Substitutions in an antibody Fv against a structural protein

The target was a structural protein, possibly a single domain of it.

Target sequence: MAKRKLSSWCKAVRIEMIKRDWGVEELAHAVKMSREYTSSVINGRVYSAPAVKIISDTLNIEETANSLNVE

Starting Fv, numbered sequentially along each chain: VH: QVQLVQSGGEVKKPGASVKVSCKASGYTISSHDTSWVRQAPGQGLEWMGWINPKFGKTNYEQKFQGRVTMTTDTSTGTAYMELRSLTSDDTAVYYCARERVRVKNGEIEMGMDVWGQGTTVTVSS VL: DIQLTQSPDSLAVSLGERATINCKSSQSLLDSDFGGNMLAWYQQKPGQPPKLLIYWASTRASGVPDRFSGSGSGTDFTLTISSLQAEDVAVYYCQQSIRNPYTFGGGTKVDIK

Predicted starting complex, target first:
């Protein structure tokens, strides 16, 4: 069964990870969070505005107030 | 109002170095990665690398590894690309470009959305 | 490295007619995890820097006229100018961003017939 669409923010994180040649481990290290929690946030399993802000700042992702919503 | 303004053209001898500046205005340079792209006369675009200003992290195309240094001065909002050991094959127009990834209203905007005017570097004997 | 091959190298199209530019990638540009094609199109007019037209294979950048559209997926992509205008005379480049190093296609020059 295909998974539902990731939010636009989650897709933007994926784009920046590709650009940096990073997996989840590298991102987790950069943002100083556990690998498991980082994976959960970037795959939309956990919604956390503070984590989104930290990850966005780390990856240079510009974000608007509505960017956390799943379409 | 968002723009990148590059330093003027230069004529160099083989073996010399060139350092091209790229000043950002209308945005905070540390909030975006900066790419450098060059274009030899009559040729297509060639990506050279990018710099992440927050960590000073760079990624260079293999053919430039060891000859190029990309840096950022956040106090002046200026990115720099230095290319060393020039040969005539390095004659080109050099561009800086802002990388953007922006999430807005459920959509992703991405790409090199703002470019400098280009800096012509001529390497001749 | 991912090679992008554009065709044709140049084309001449009458004003108001359709121009079609192809870009073929040596590897898939589709990221299966988020379902997006990491391909952009740039326009470069004589004496000017490139300008972003299309990202994500088919999404127009801000301020880009509706006559520009992108399509395709995986390895085969197309830029279409539905009704060529005089100001569209330029060289068009595709560019991939799915893996480092970023690479550009060789360019397609579009002229008025």
């Amino acid at each position: 069964m295909a998974k539902r669409k990731l939010s636009s923010w989650c897709k933007a994180v994926r784009i920046e990870m590709i650009k940096r040649d990073w997996g989840v481990e590298e991102l987790a290290h950069a943002v100083k969070m556990s690998r498991e929690y980082t994976s959960s946030v970037i795959n939309g399993r956990v919604y956390s505005a503070p984590a989104v802000k930290i990850i966005s700042d780390t990856l240079n992702i510009e974000e608007t107030a509505n960017s956390l919503n799943v379409e | 109002q968002v723009q990148l303004v590059q330093s003027g053209g230069e004529v160099k001898k083989p073996g010399a170095s060139v350092k091209v500046s790229c000043k950002a205005s209308g945005y905070t340079i540390s909030s975006h990665d900066t790419s450098w792209v060059r274009q030899a006369p009559g040729q297509g675009l060639e990506w050279m690398g990018w710099i992440n200003p927050k960590f000073g992290k760079t990624n260079y195309e293999q053919k430039f590894q060891g000859r190029v240094t990309m840096t950022t001065d956040t106090s002046t909002g200026t990115a720099y690309m230095e290319l060393r050991s020039l040969t005539s094959d390095d004659t080109a127009v050099y561009y800086c470009a802002r990388e953007r990834v922006r999430v807005k209203n459920g959509e992703i905007e991405m790409g090199m959305d703002v470019w400098g005017q280009g800096t012509t570097v001529t390497v001749s004997s | 490295d991912i090679q992008l091959t554009q065709s044709p190298d140049s084309l001449a199209v009458s004003l108001g007619e359709r121009a079609t530019i192809n870009c073929k990638s040596s590897q898939s540009l589709l990221d299966s995890d988020f379902g997006g094609n990491m391909l952009a199109w740039y326009q470069q007019k004589p004496g000017q820097p490139p300008k972003l037209l299309i990202y994500w294979a088919s999404t127009r950048a801000s301020g880009v006229p509706d006559r520009f559209s992108g399509s395709g997926s995986g390895t085969d992509f197309t830029l279409t100018i539905s009704s060529l205008q005089a100001e569209d005379v330029a060289v068009y480049y595709c560019q991939q961003s799915i893996r480092n190093p970023y690479t550009f296609g060789g360019g397609t020059k579009v002229d008025i017939k």

All structures and binding changes were computed, and none was measured in the laboratory.

The first candidate carried heavy-chain D33V in CDR-H1, where D33 had formed salt bridges with target K19 and R20 and a hydrogen bond to N60, close to E16. Introducing it gave much looser predicted binding than the starting design, which remained the template. No reliable binding pose emerged, probably because valine could not pair with the basic residues.

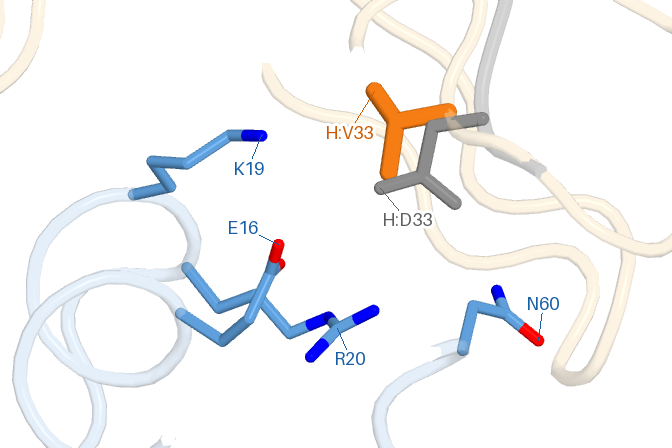
Heavy-chain D33V near target E16, K19, R20 and N60, with the old side chain gray, the new one orange and target residues blue. The close-ups each come from a single predicted structure, whose polar contacts are dashed; the discussion ignores those that don't recur across predictions.

The next candidate combined heavy-chain D33V, N52Y and E107G. N52 had grazed target R20, T58 and N60, and E107 had grazed S8. This variant was predicted to lose much affinity and again had no dependable pose. D33V alone had done as much, so the other effects could not be read.

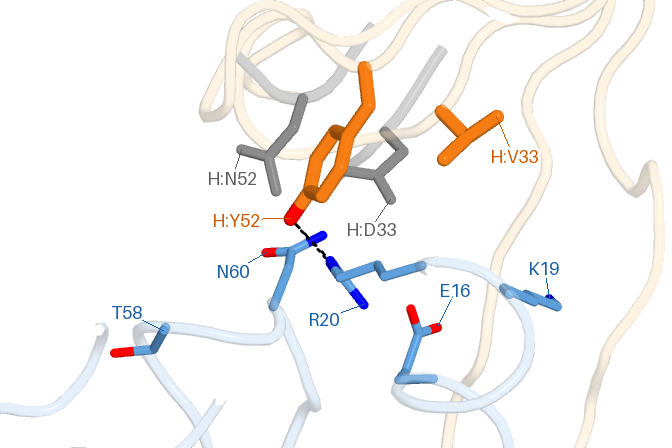
Heavy-chain D33V and N52Y near target E16, K19, R20, T58 and N60.

Heavy-chain K54P, in CDR-H2, replaced a lysine hydrogen-bonded to target N60 and the D57 backbone. Modelled binding resembled that of the template, which was kept. Proline only brushed N60, suggesting that those bonds contributed little.

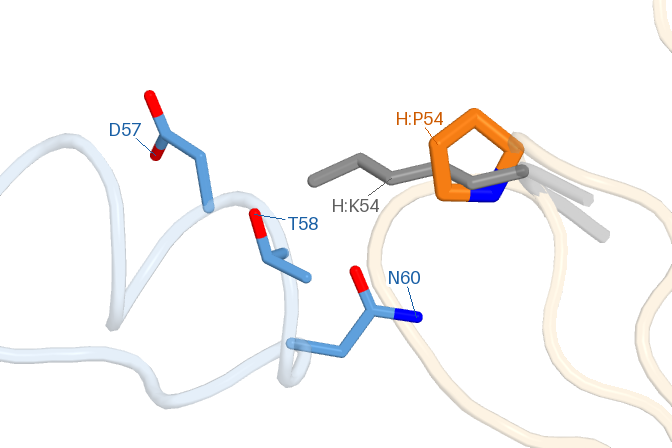
Heavy-chain K54P near target D57, T58 and N60.

Heavy-chain N52D put a charge on the CDR-H2 residue that had grazed target R20, T58 and N60. Under this substitution, the predicted interaction was strongly favoured, and the candidate became the template. D52 formed a salt bridge with R20 and a hydrogen bond to N60, and heavy-chain K57 also settled against R20. Aspartate probably supplied a complementary charge without adding bulk.

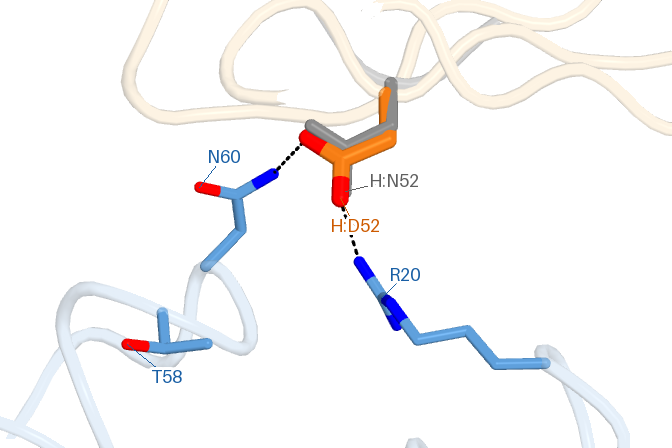
Heavy-chain N52D near target R20, T58 and N60.

Heavy-chain W50E, R102K and G106Y were tested together. W50 had lain against target K19 and R20, R102 had rested on E62, and the G106 backbone had bonded to S8. Introducing them gave looser predicted binding. E50 paired with K19 but left R20, K102 stayed on E62, and Y106 kept the S8 bond while reaching E71. Heavy-chain D52 lost its bond to target N60. The new salt bridge may not have repaid the missing ring, although no substitution was isolated.

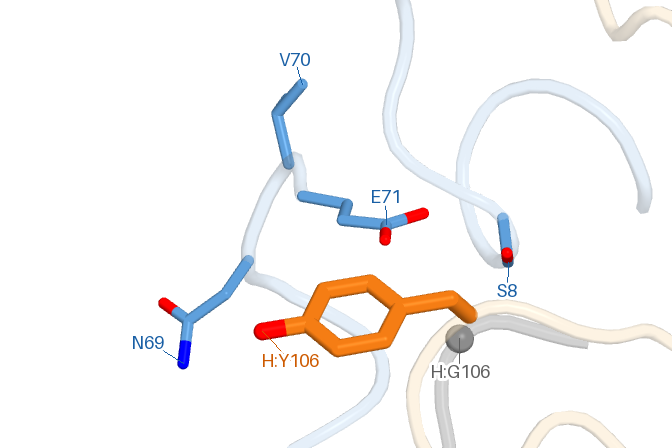
Heavy-chain G106Y near target S8, N69, V70 and E71.

Heavy-chain I108H altered a CDR-H3 residue lying against helical target residues S8, K11 and A12. The variant was predicted to lose affinity. Histidine retained only S8, and heavy-chain G106 lost its bond to that serine. A flat, polar ring probably fitted this helix face less well than isoleucine.

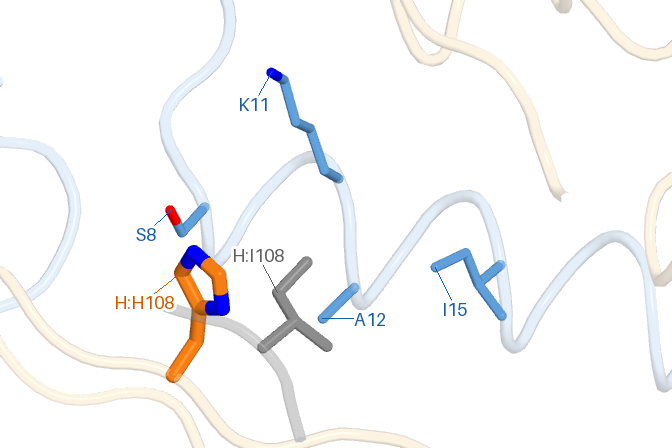
Heavy-chain I108H near target S8, K11, A12 and I15.

Heavy-chain W50L shrank the CDR-H2 side chain covering target K19 and R20. Computed binding trailed that of the template by a wide margin. Leucine reached only K19, and heavy-chain K57 also left R20. As with glutamate here, the R20 contact was lost, suggesting that the broad indole was needed to span both long side chains.

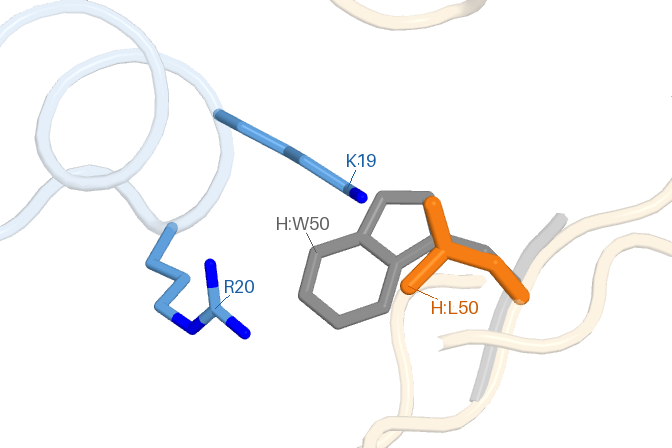
Heavy-chain W50L near target K19 and R20.

Heavy-chain V103S changed a CDR-H3 residue that had nestled against target S8, W9 and S67 and made backbone hydrogen bonds with E62 and T64. The modelled interaction was disfavoured. Serine bonded to S8 and the W9 backbone and kept the E62 pairing, but lost T64 and S67. A branched side chain may have been needed to fill the site and hold the backbones together.

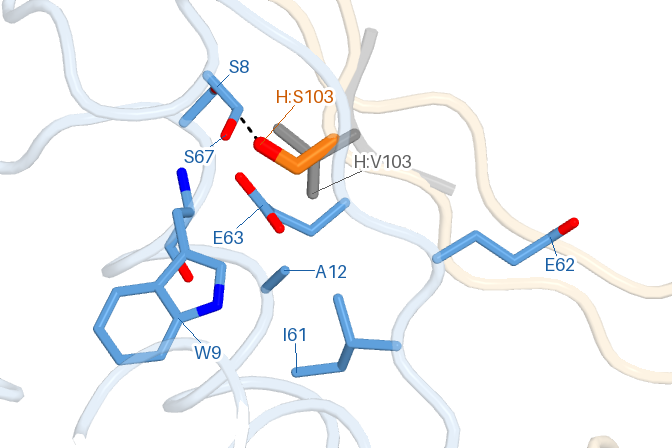
Heavy-chain V103S near target S8, W9, E62 and S67.

Light-chain D33E lengthened a CDR-L1 residue that had lain against target R14 and formed a salt bridge with it. Introducing it gave tighter predicted binding, and it was carried into the template. Glutamate made the same contacts, so these did not explain the gain, although its reach may have eased the pairing.

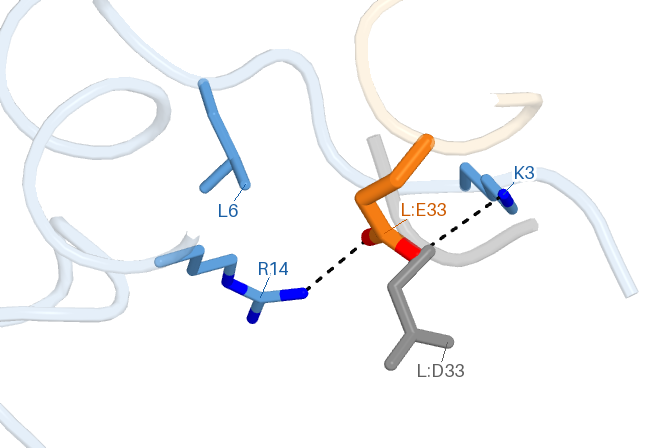
Light-chain D33E near target K3, L6 and R14.

Heavy-chain D52G removed the side chain paired with target R20 and N60. The variant was predicted to lose affinity. Glycine made no lasting contact, and heavy-chain F55 slipped off target W22. This supported the inference that the carboxylate had driven the earlier gain at this position.

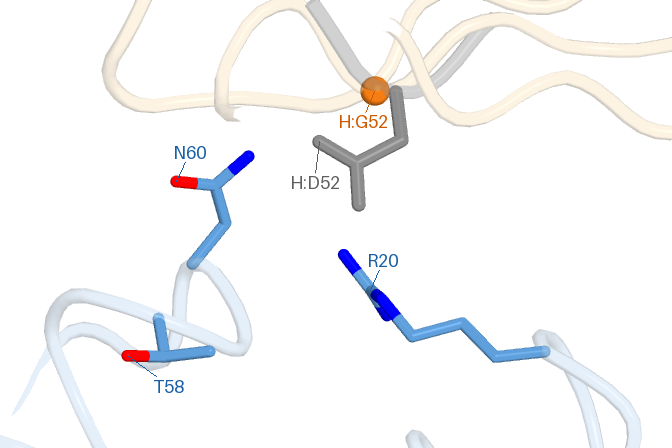
Heavy-chain D52G near target R20, T58 and N60.

Another candidate carried heavy-chain K54Y, V103D and N105H. K54 had engaged target D57 and N60, V103 had occupied its site beside W9, and N105 had skimmed T64 and N66. Predicted binding fell far behind that of the template, with no reliable pose. A carboxylate between target W9 and the acidic E62 loop was a plausible cause, but was not tested alone.

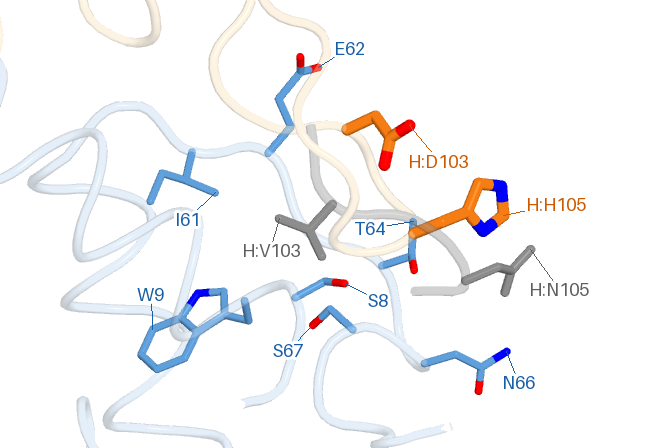
Heavy-chain V103D and N105H, laid onto the earlier design's pose, near target S8, W9, E62, T64 and N66.

Heavy-chain R100K, V103T and N105R came next. R100 had formed a salt bridge with target E62, while V103 and N105 had the contacts just described. The computed interaction was essentially unaffected, and the template stayed. K100 barely reached E62, and R105 rested on N66. T103 kept the S8 and W9 packing and hydrogen-bonded to E62, T64 and S67. Its valine-like branching may have preserved the fit, although opposing effects could have cancelled.

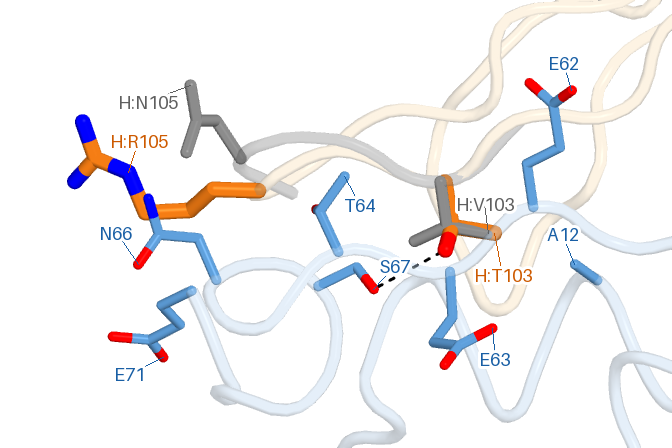
Heavy-chain V103T and N105R near target E62, T64, N66 and S67.

Heavy-chain S30I, S31Y and R102Q replaced two CDR-H1 serines at the edge of target N60 and the arginine resting on E62. Introducing them gave much looser predicted binding. I30 still grazed N60, Y31 met D57, and Q102 stayed on E62. These contacts did not account for the drop, though removing a positive charge near an acidic loop may have contributed.

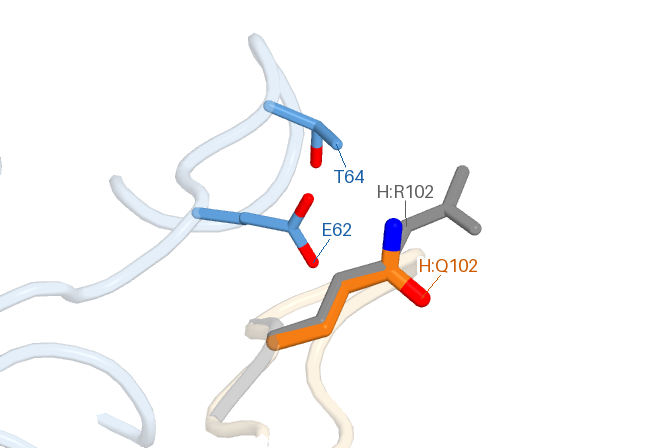
Heavy-chain R102Q near target E62 and T64.

Heavy-chain S31R, N105S and I108A were then combined. S31 and N105 had been marginal to target N60 and to T64 and N66, respectively, whereas I108 had covered S8, K11 and A12. The variant was predicted to lose much affinity. R31, S105 and A108 only brushed the target, and heavy-chain F55 left target W22 and A30. Lost packing at heavy-chain position 108 fitted the histidine result, but the blame could not be apportioned.

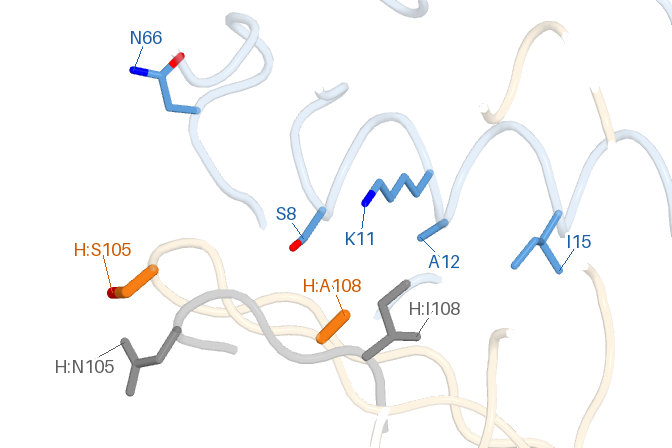
Heavy-chain I108A and N105S near target S8, K11, A12, I15 and N66.

Heavy-chain D33Y, R100Y and R102L replaced the aspartate paired with target K19 and R20 and both arginines beside E62. Modelled binding trailed that of the template badly, and no credible pose was found. Charge complementarity was probably lost at both sites, and every candidate lacking heavy-chain D33 had shared this outcome.

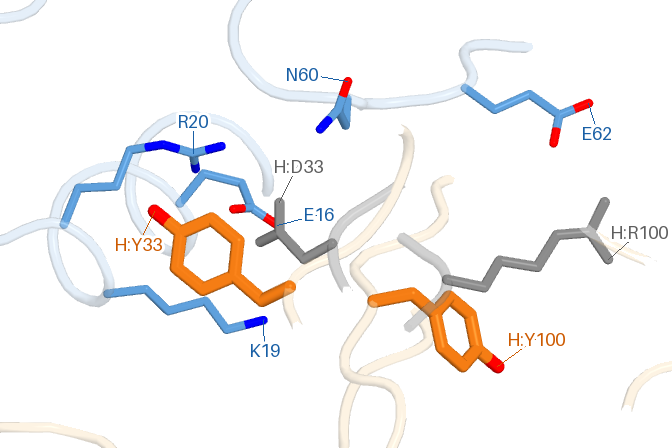
Heavy-chain D33Y and R100Y near target E16, K19, R20, N60 and E62.

Heavy-chain S31P changed a serine that had only skimmed target N60. The predicted interaction was strongly disfavoured. Proline skimmed N60 too, but heavy-chain K54 lost its N60 bond and D57 packing. Because K54P had been tolerated, this was a weak explanation. Tyrosine and arginine at heavy-chain position 31 had also accompanied large losses, so serine may have supported the shape of CDR-H1.

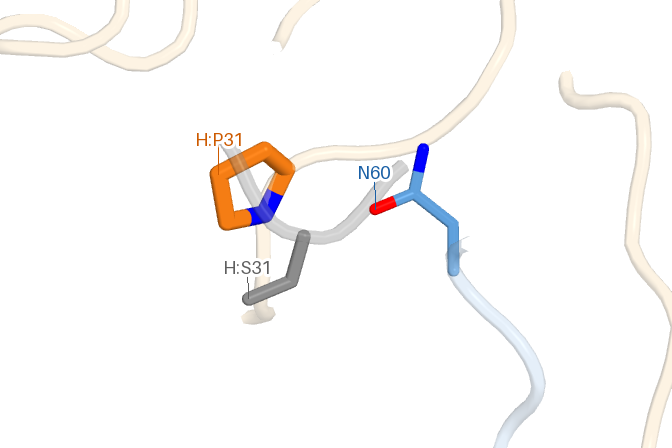
Heavy-chain S31P near target N60.

Heavy-chain E99I was combined with light-chain D31L and F34V. In the template, E99 formed a salt bridge with target K19, D31 had no stable contact, and F34 lay against K11 and I15. Introducing them gave tighter predicted binding, and all three entered the template. I99 barely met K19, L31 packed against I18, and V34 kept both contacts, while light-chain E33 no longer rested on target R14. Added hydrophobic contact at I18 may have helped, but no substitution could be credited individually.

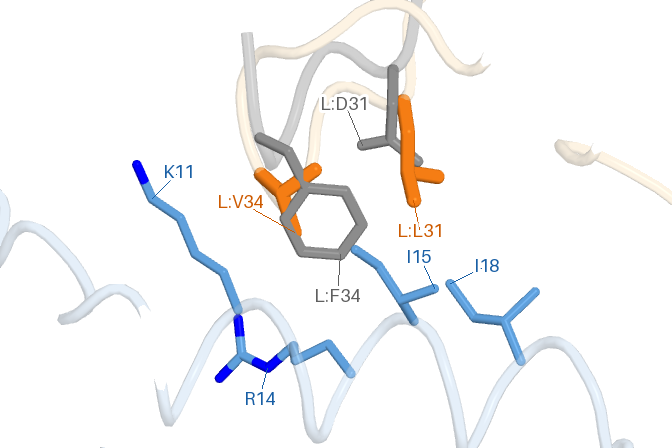
Light-chain F34V and D31L near target K11, R14, I15 and I18.

Heavy-chain S30G, F55Y and I108R altered residues that had, respectively, grazed target N60, covered W22, A30 and T58, and covered S8, K11 and A12. The variant was predicted to lose affinity. Each new residue kept its predecessor's contacts, but R108 brought a positive charge close to target K11. Repulsion was a likely, though unisolated, cause.

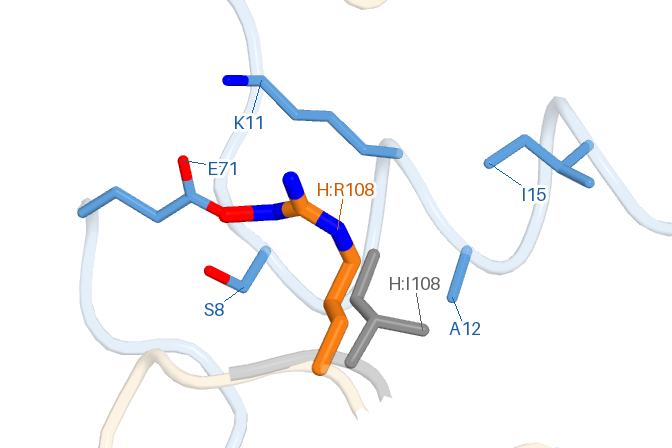
Heavy-chain I108R near target S8, K11, A12, I15 and E71.

The best design carried heavy-chain N52D and E99I and light-chain D31L, D33E and F34V. It was predicted to bind far better than the starting Fv, with a confidently modelled interface.

Final sequence: VH: QVQLVQSGGEVKKPGASVKVSCKASGYTISSHDTSWVRQAPGQGLEWMGWIDPKFGKTNYEQKFQGRVTMTTDTSTGTAYMELRSLTSDDTAVYYCARIRVRVKNGEIEMGMDVWGQGTTVTVSS VL: DIQLTQSPDSLAVSLGERATINCKSSQSLLLSEVGGNMLAWYQQKPGQPPKLLIYWASTRASGVPDRFSGSGSGTDFTLTISSLQAEDVAVYYCQQSIRNPYTFGGGTKVDIK

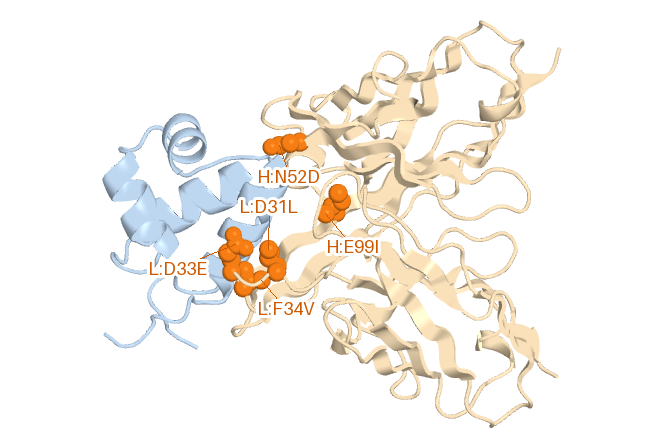
The final complex, with the target pale blue, the binder pale orange and side chains differing from the start as orange spheres.

Overall, the predictions favoured aspartates at heavy-chain positions 33 and 52 against the target's K19, R20 and N60 patch, with heavy-chain W50 spanning the two basic side chains. Along the target's E62 to T64 loop, they favoured backbone pairing with CDR-H3, a small branched residue at heavy-chain 103 (valine, or possibly threonine) and, less certainly, basic residues at heavy-chain 100 and 102. The target helix bearing K11, A12, I15 and I18 suited aliphatic side chains at heavy-chain 108 and, on combined evidence only, light-chain 31 and 34. Glutamate was preferred to aspartate at light-chain 33, near target R14. Heavy-chain K54 and E99 appeared dispensable. The predictions argued against removing either heavy-chain aspartate, shrinking heavy-chain W50, replacing heavy-chain S31, putting serine or aspartate at heavy-chain 103, or placing a polar ring or positive charge beside target K11.